A tyrosine set among three others, close to the C-terminus, marks one end of a long helical site on the target, a TolC family protein from Prevotella. From there the site runs along a strip of aliphatic side chains interspersed with polar ones. The binder is a 94-residue minibinder with two main helices. Every structure and every effect on binding described here is computed by a prediction model, and none is measured.

Target sequence: MGVGVKYSLSSLFKSNKTIRRAKEQLRLSNTAHSVAAETVNNNMQQAYTMHKQSFVELRTQQKSVELAQQNYQVVSNRYNNQLALITDMIDASNIKLNAELQEVNARINIAYTYYNVRYAAGNI

Starting binder sequence: QDIEKLNPSLKFFKKLFAVIAQLAQMPGGVKKFTSKITKKLLKLIKKDKDDKDKDKDKDKDDKRQKRLLKEVEAQQRKILKAAEELLKQIEKMA

Predicted structure:
Amino acid sequence: MGVGVKYSLSSLFKSNKTIRRAKEQLRLSNTAHSVAAETVNNNMQQAYTMHKQSFVELRTQQKSVELAQQNYQVVSNRYNNQLALITDMIDASNIKLNAELQEVNARINIAYTYYNVRYAAGNI
Amino acid sequence: QDIEKLNPSLKFFKKLFAVIAQLAQMPGGVKKFTSKITKKLLKLIKKDKDDKDKDKDKDKDDKRQKRLLKEVEAQQRKILKAAEELLKQIEKMA
């Protein structure tokens, strides 16, 4: 009868070690899951920040287009009054086109960063 | 790789986007591109020039300058239209 009680105590100590090992494996697994979740969350926040920044960039390029359009009108008026050369007109036209292309590129980047947000969200 | 098979227009959009991004990010890239076209057009105009009417060269020079400006702006409009068409197709996909 006393031998059965001693084996019961030994079984209790072995159960505690097994429980402690299982708890430690669970903590390591939870830590790995937490690191993966934090990495995915950081990627999503970066994608969302870039998407928000793309709208600010569009507004900057829209202002650049407006300035280039105004410059084109000034140079055109000077050209029509023989105060500017044809090369001045070509230069003003090229500057305006460059600004217009940068605006289109900014709009494309809005769409591209939108896709990146959707892609980052789909990997959750 | 499989995304491009699901949307065959994506390969075309990637090509156009790469060209537009290269032009937009390079200072003077648009001017450099249109300057080459401008020089080619000037050579073609000079080959057709008749030297016998030198007293009317001022009026011919003015007409030539306006034609050159129109040709440069037409090429610029083609580039912009291609970029805007790409944008519209991307916006439809979104």
């Amino acid at each position: 009868m006393g031998v059965g009680v001693k084996y019961s105590l030994s079984s209790l100590f072995k159960s505690n070690k097994t429980i402690r090992r299982a708890k430690e494996q669970l903590r390591l697994s939870n830590t790995a899951h937490s690191v993966a979740a934090e990495t995915v969350n950081n990627n999503m926040q970066q994608a969302y920040t870039m998407h928000k920044q793309s709208f600010v960039e569009l507004r900057t390029q829209q202002k650049s287009v407006e300035l280039a359009q105004q410059n084109y009108q000034v140079v055109s008026n000077r050209y029509n009054n023989q105060l500017a050369l044809i090369t001045d007109m070509i230069d003003a036209s090229n500057i305006k086109l460059n600004a217009e292309l940068q605006e289109v590129n900014a709009r494309i980047n809005i769409a591209y960063t939108y896709y990146n947000v959707r892609y980052a969200a789909g990997n959750i | 790789q499989d995304i491009e098979k699901l949307n065959p227009s994506l390969k075309f959009f990637k090509k156009l986007f790469a060209v537009i991004a290269q032009l937009a990010q390079m200072p003077g890239g648009v001017k450099k591109f249109t300057s080459k076209i401008t020089k080619k057009l000037l050579k073609l105009i000079k080959k057709d020039k008749d030297d016998k009417d030198k007293d009317k060269d001022k009026d011919k020079d003015d007409k030539r300058q306006k034609r050159l400006l129109k040709e440069v702006e037409a090429q610029q409009r083609k580039i912009l239209k291609a970029a805007e068409e790409l944008l519209k197709q991307i916006e439809k996909m979104a």

At the start, the binder's second helix makes most of the contacts, from target Ile86 to Tyr115. Each round changes the current lead, which is the starting binder until a variant improves on it.

In round 1, valine 30 to isoleucine and leucine 80 to isoleucine in the binder are together expected to lower affinity. Position 30, in the first helix, trades a faint touch on target Asn94 and Leu97 for packing against Asn98. Position 80, in the second, keeps target Glu100 and adds Leu101. Binder Gln76 loses its hydrogen bond to target Ser93 while binder Glu73 gains one, so the added packing may come at the cost of a disturbed fit nearby.

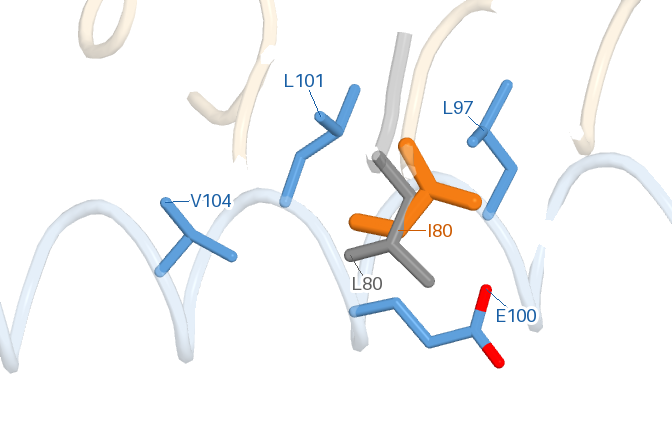
Leucine 80 to isoleucine near target Glu100 and Leu101, with the old side chain gray, the new one orange and target residues blue. Only one of the repeated predictions is pictured each time, with dashes for its possible hydrogen bonds; the text goes by what most predictions agree on, which may be fewer bonds.

Round 2 pairs glutamate 73 to leucine with leucine 80 to serine, which appears to compromise predicted binding. Leu73 cannot make the glutamate's hydrogen bond to target Tyr72, and the short Ser80 hardly reaches target Glu100, where leucine packs. New contacts elsewhere, with target Ile90, Asn105 and Tyr119, do not make up the difference.

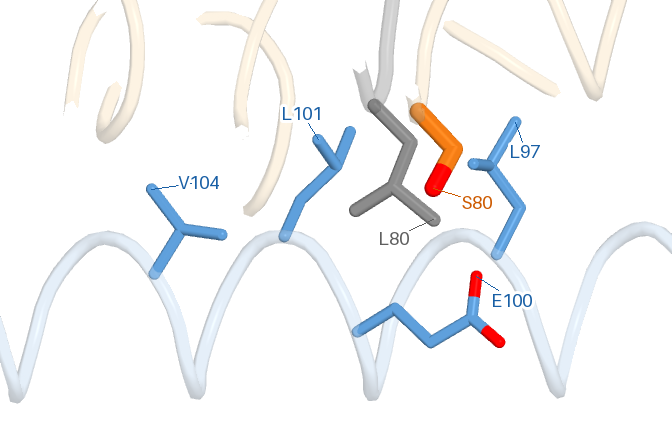
Leucine 80 to serine beside target Leu97 and Glu100.

In round 3, valine 30 to asparagine with glutamine 65 to isoleucine appears to impair modelled binding severely. In the lead, Val30 grazes target Asn94 and Leu97, and Gln65, in the second helix, rests on target Ile86. The variant cannot be placed reliably on the target, so there are no new contacts to show which change is responsible.

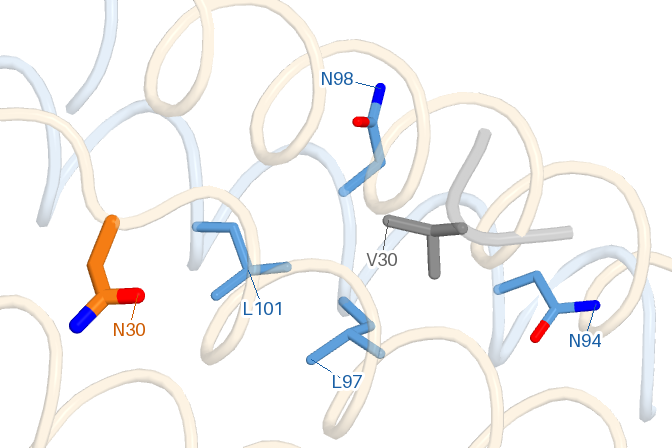
Valine 30 to asparagine, overlaid on the earlier pose near target Asn94 and Leu97.

For round 4, the model estimates that leucine 69 to glutamine diminishes binding. Leu69, in the second helix, lies against target Ile86 and Met89, whereas glutamine retains only Ile86. A polar amide is probably a poorer partner for this hydrophobic patch.

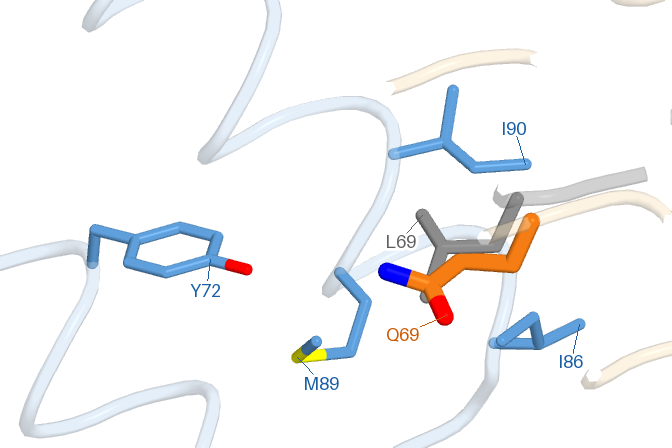
Leucine 69 to glutamine near target Ile86 and Met89.

Round 5 tries leucine 69 to tyrosine and isoleucine 79 to alanine, and the predicted verdict is a large loss. No dependable binding arrangement emerges. Tyrosine may crowd the patch at target Ile86 and Met89, and alanine may be too short to replace Ile79 against target Leu101, but the two effects cannot be separated.

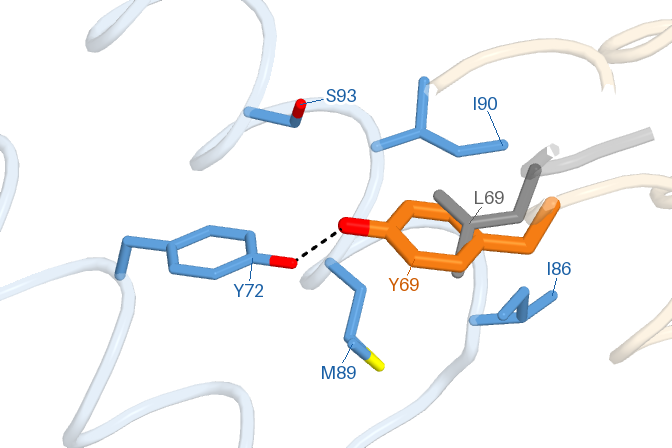
Leucine 69 to tyrosine among target Ile86, Met89 and Ile90.

In round 6, glutamate 73 to proline is expected to lower affinity sharply. The side chain that bonds to target Tyr72 is gone, and the model settles on no clear complex. Proline lacks the backbone NH that a helix needs, so distortion of the binder's second helix is a likely cause.

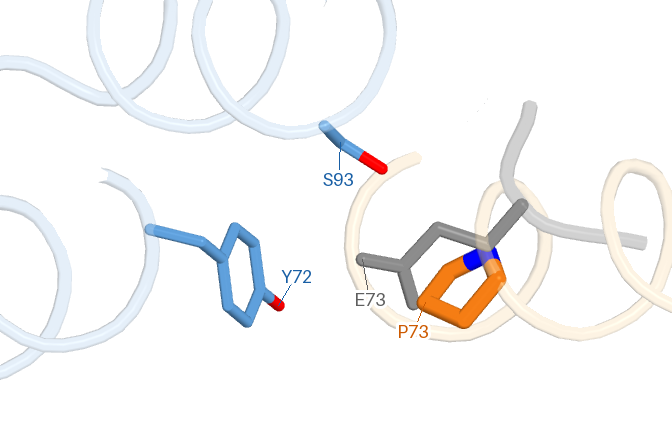
Glutamate 73 to proline near target Tyr72 and Ser93.

In round 7, glutamine 65 to isoleucine alone appears to compromise predicted binding badly. Gln65 packs against target Ile86, seemingly a fair partner for isoleucine, yet the variant's placement is uncertain and the contacts offer no explanation. On this lead, the change is enough to account for round 3, leaving the effect of Asn30 unknown.

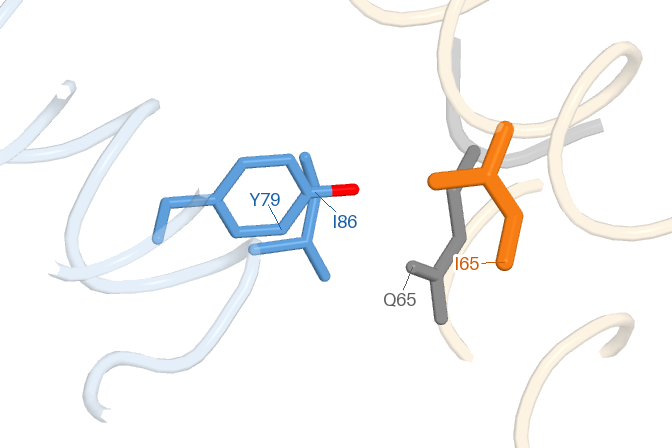
Glutamine 65 to isoleucine beside target Tyr79 and Ile86.

Round 8, leucine 69 to histidine, appears to impair modelled binding. The ring keeps leucine's contacts with target Ile86 and Met89 and also reaches Ile90. As with glutamine, the likely drawback is polar atoms against a greasy surface, which the wider contact does not offset.

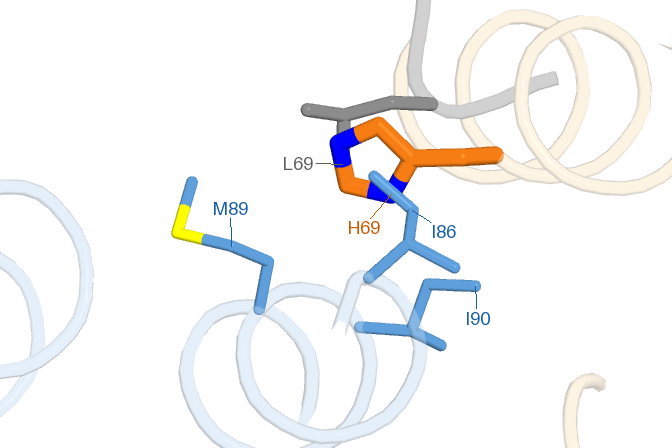
Leucine 69 to histidine against target Ile86, Met89 and Ile90.

For round 9, the model estimates that lysine 31 to aspartate with alanine 83 to leucine diminishes binding. Asp31 just brushes target Asn94, where lysine has no lasting contact. Leu83, in the second helix, engages target Leu101 and Val104 no better than alanine does. Binder Ile79 and Ile90 lose their packing on target Leu101 and Ile108 respectively, so the extra bulk may prop the helices apart.

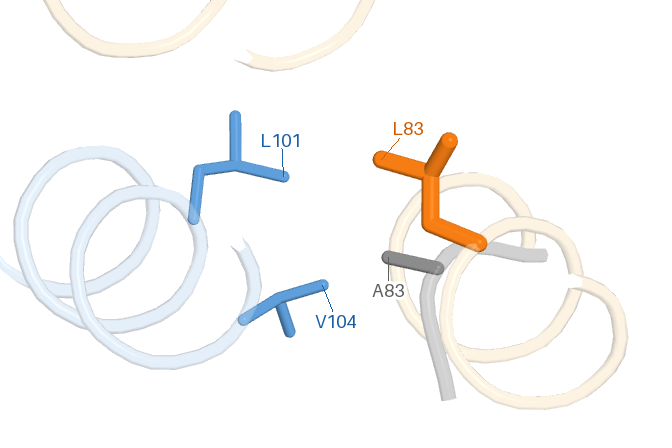
Alanine 83 to leucine facing target Leu101 and Val104.

Round 10 tries alanine 24 to valine and glycine 28 to glutamine, both in the first helix, and the predicted verdict is a gain. Ala24 packs against target Gln102 and Asn105, but neither new residue holds a contact. Instead the binder shifts: its Ser9 hydrogen-bonds to target Tyr115, its Phe12 packs on that ring, and its Leu16 meets target Tyr112. Binder Phe17 and Ile90 release target Ile108, and binder Met93 loses a backbone bond to Tyr115. The benefit probably comes from this new seating, though neither change can be credited alone. The variant becomes the current lead.

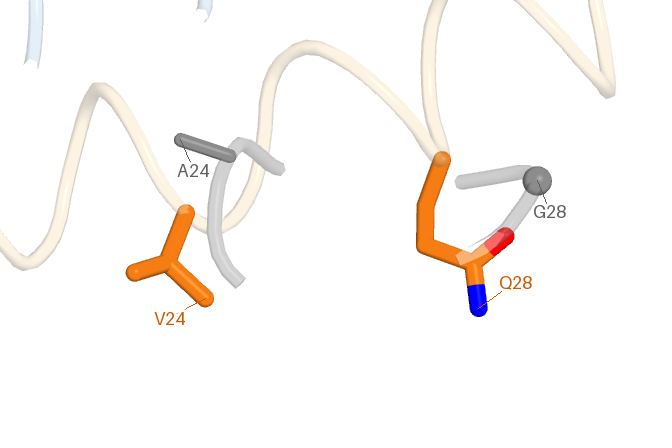
Alanine 24 to valine and glycine 28 to glutamine, with the old binder overlaid on the new pose and no target residue close enough to draw.

In round 11, glutamine 1 to aspartate and valine 72 to tryptophan are expected to lower affinity. Position 1 stays clear of the target. Trp72, in the second helix, reaches target Ile90 and Asn94, which valine does not, and binder Ile90 regains target Ile108. These added contacts do not explain the decline.

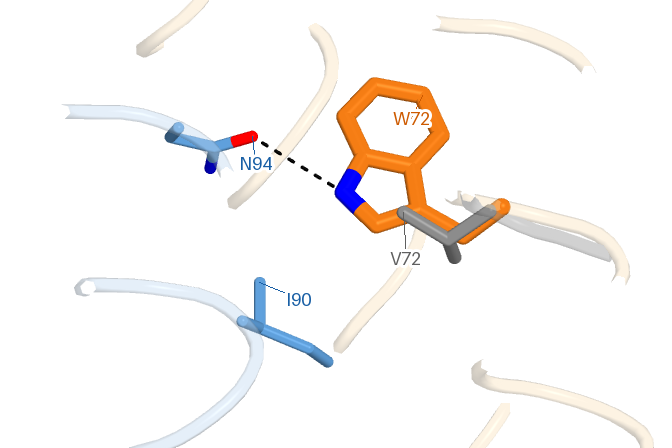
Valine 72 to tryptophan against target Ile90 and Asn94.

In round 12, glutamate 73 to leucine alone appears to be about neutral for predicted binding, and the lead stays as it is. Leucine gives up the hydrogen bond to target Tyr72 and only skims Tyr72 and Ser93. That bond therefore seems dispensable, which points to Ser80 as the trouble in round 2, although the lead has since changed.

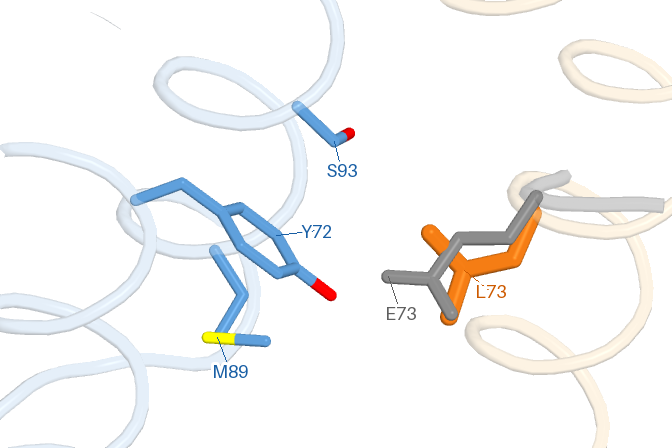
Glutamate 73 to leucine near target Tyr72, Met89 and Ser93.

Round 13, glutamine 65 to glycine, appears to impair modelled binding. Packing against target Ile86 dwindles to a faint touch. Binder Ile20 picks up target Ile108, but Ser9 loses its bond to target Tyr115, and binder Ala83 and Ala94 leave target Val104 and Ala111. Such distant effects suggest that flexible glycine loosens the second helix.

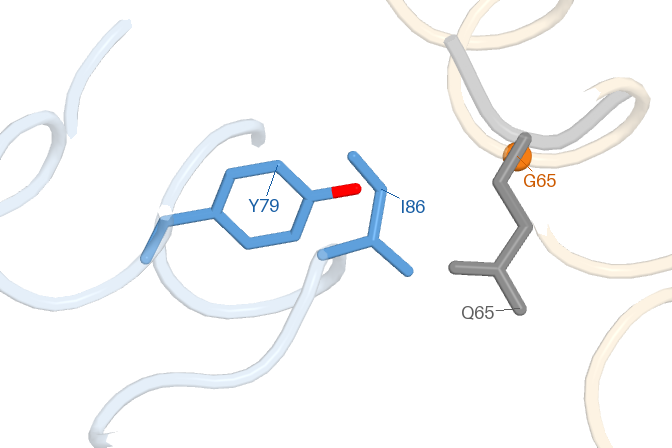
Glutamine 65 to glycine near target Tyr79 and Ile86.

For round 14, the model estimates that leucine 6 to isoleucine with glutamate 73 to serine boosts binding. Position 6, in a loop, has no stable contact before or after, and Ser73 drops the bond to target Tyr72. Nearby, binder Leu68 now packs against target Ile86 and Ile90, and binder Leu69 reaches target Tyr79. A smaller residue at 73 may let the helix settle closer, though a contribution from Ile6 cannot be excluded. Both changes pass into the current lead.

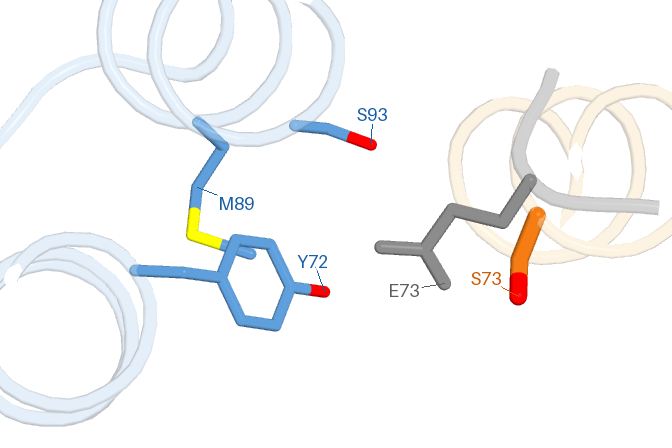
Glutamate 73 to serine near target Tyr72, Met89 and Ser93.

Round 15 tries phenylalanine 13 to leucine and leucine 23 to phenylalanine, both in the first helix, and the predicted verdict is a loss. Phe13 touches target Tyr112 and Tyr115, while leucine keeps only Tyr115. Phe23 meets the same target residues as leucine, Val104 and Ile108. Binder Phe12 also leaves Tyr112, and binder Leu69 leaves target Met89. Thinner aromatic packing is a plausible cause, but this pair does not isolate it.

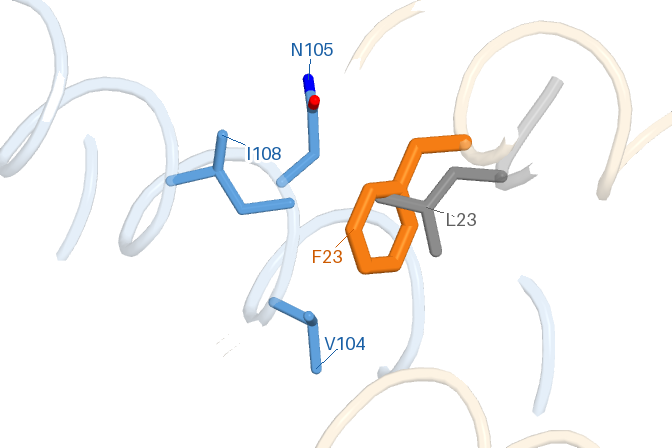
Leucine 23 to phenylalanine beside target Val104 and Ile108.

In round 16, isoleucine 90 to leucine in the binder is expected to lower affinity. Near the end of the second helix, leucine turns marginal contacts with target Ile108 and Ala111 into real packing. However, binder Leu23 loses target Val104 and binder Ala94 loses Ala111, so the closer local fit may displace other contacts.

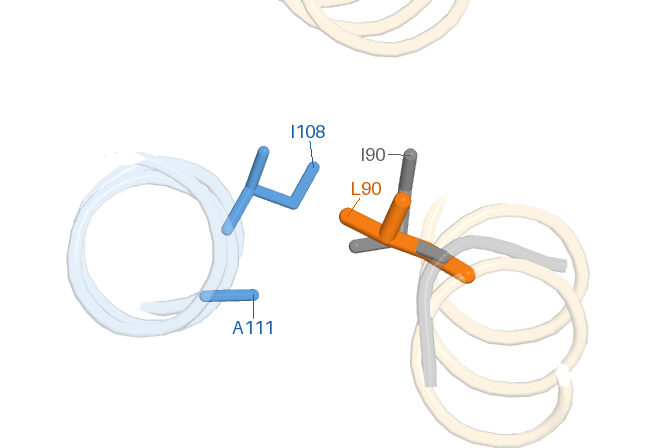
Isoleucine 90 to leucine by target Ile108 and Ala111, with the old binder overlaid on the new pose.

In round 17, proline 27 to leucine with alanine 94 to leucine appears to compromise predicted binding. Pro27, in the first helix, rests on target Leu101, and leucine adds Leu97 and Asn98. At the binder's C-terminus, Leu94 keeps target Ala111 and adds Tyr114 and Tyr115, but loses the backbone hydrogen bond to Arg118. The binder shifts, and its Phe12, Leu23 and Met26 come away from target Tyr112, Val104 and Leu101. The larger side chains seem to unseat the first helix.

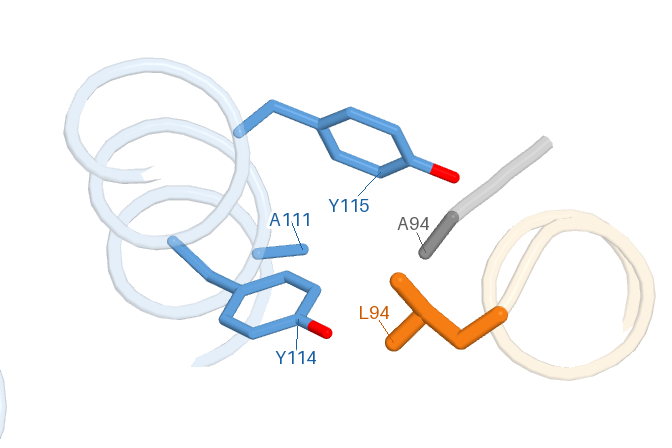
Alanine 94 to leucine near target Ala111, Tyr114 and Tyr115, with the old binder overlaid on the new pose.

In round 18, glutamine 65 to isoleucine appears to improve modelled binding, and it enters the current lead. Gln65 here hydrogen-bonds to target Tyr79 and packs on Ile86, whereas isoleucine makes only glancing contact with either. Binder Leu69 gains target Ile90, while binder Thr34 loses it and Leu68 leaves both Ile86 and Ile90. These contacts do not readily explain the gain. The same change causes a large predicted loss in round 7, so its effect evidently depends on the surrounding sequence and pose.

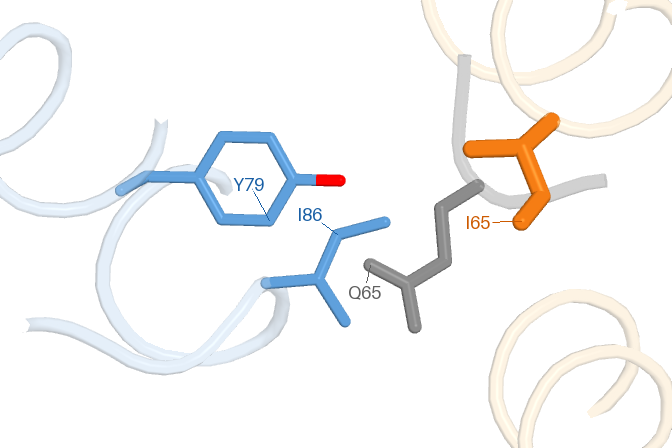
Glutamine 65 to isoleucine beside target Tyr79 and Ile86.

The round 18 design is the best overall, with a confidently modelled interface and far better predicted binding than the start. It carries leucine 6 to isoleucine, alanine 24 to valine, glycine 28 to glutamine, glutamine 65 to isoleucine and glutamate 73 to serine. None of these forms a firm contact where it is introduced, so they probably act through how the helices sit.

Final binder sequence: QDIEKINPSLKFFKKLFAVIAQLVQMPQGVKKFTSKITKKLLKLIKKDKDDKDKDKDKDKDDKRIKRLLKEVSAQQRKILKAAEELLKQIEKMA

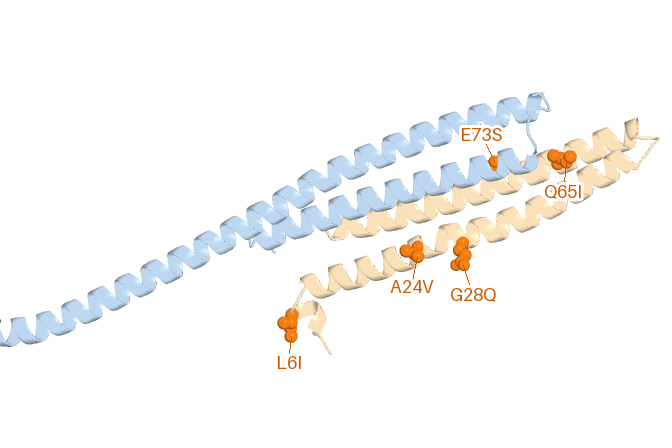
The final complex, with the target pale blue, the binder pale orange and side chains that differ from the start as orange spheres.

The predictions favor a binder that lays both helices along the site. Target Tyr112 and Tyr115 are met by binder Phe12 and Phe13, with Leu16 on Tyr112 and Ser9 hydrogen-bonding to Tyr115. The small Ala94 fits against target Ala111 and bonds through its backbone to Arg118. Along the middle, target Leu97, Leu101, Val104 and Ile108 take modest nonpolar side chains: binder Met26, Pro27, Val30, Ile79, Ala83 and Leu87, with Leu80 alongside on target Glu100. Target Ser93 and Asn94 take hydrogen-bonding partners, Gln76 for both and Thr34 for Asn94. At the far end, leucine is the preferred residue tried at binder position 69, covering target Ile86, Met89 and Ile90, with binder Leu41 also on Ile86.

The predictions disfavor polar residues at 69, proline at 73 and glycine at 65. Variants with extra bulk at 27, 72, 83 or 94 also fare worse, though always alongside another change. Position 73 needs no hydrogen bond, and isoleucine at 65 is favored only in the later design. On this target, the predictions reward the seating of the whole binder more than added contact at any single position.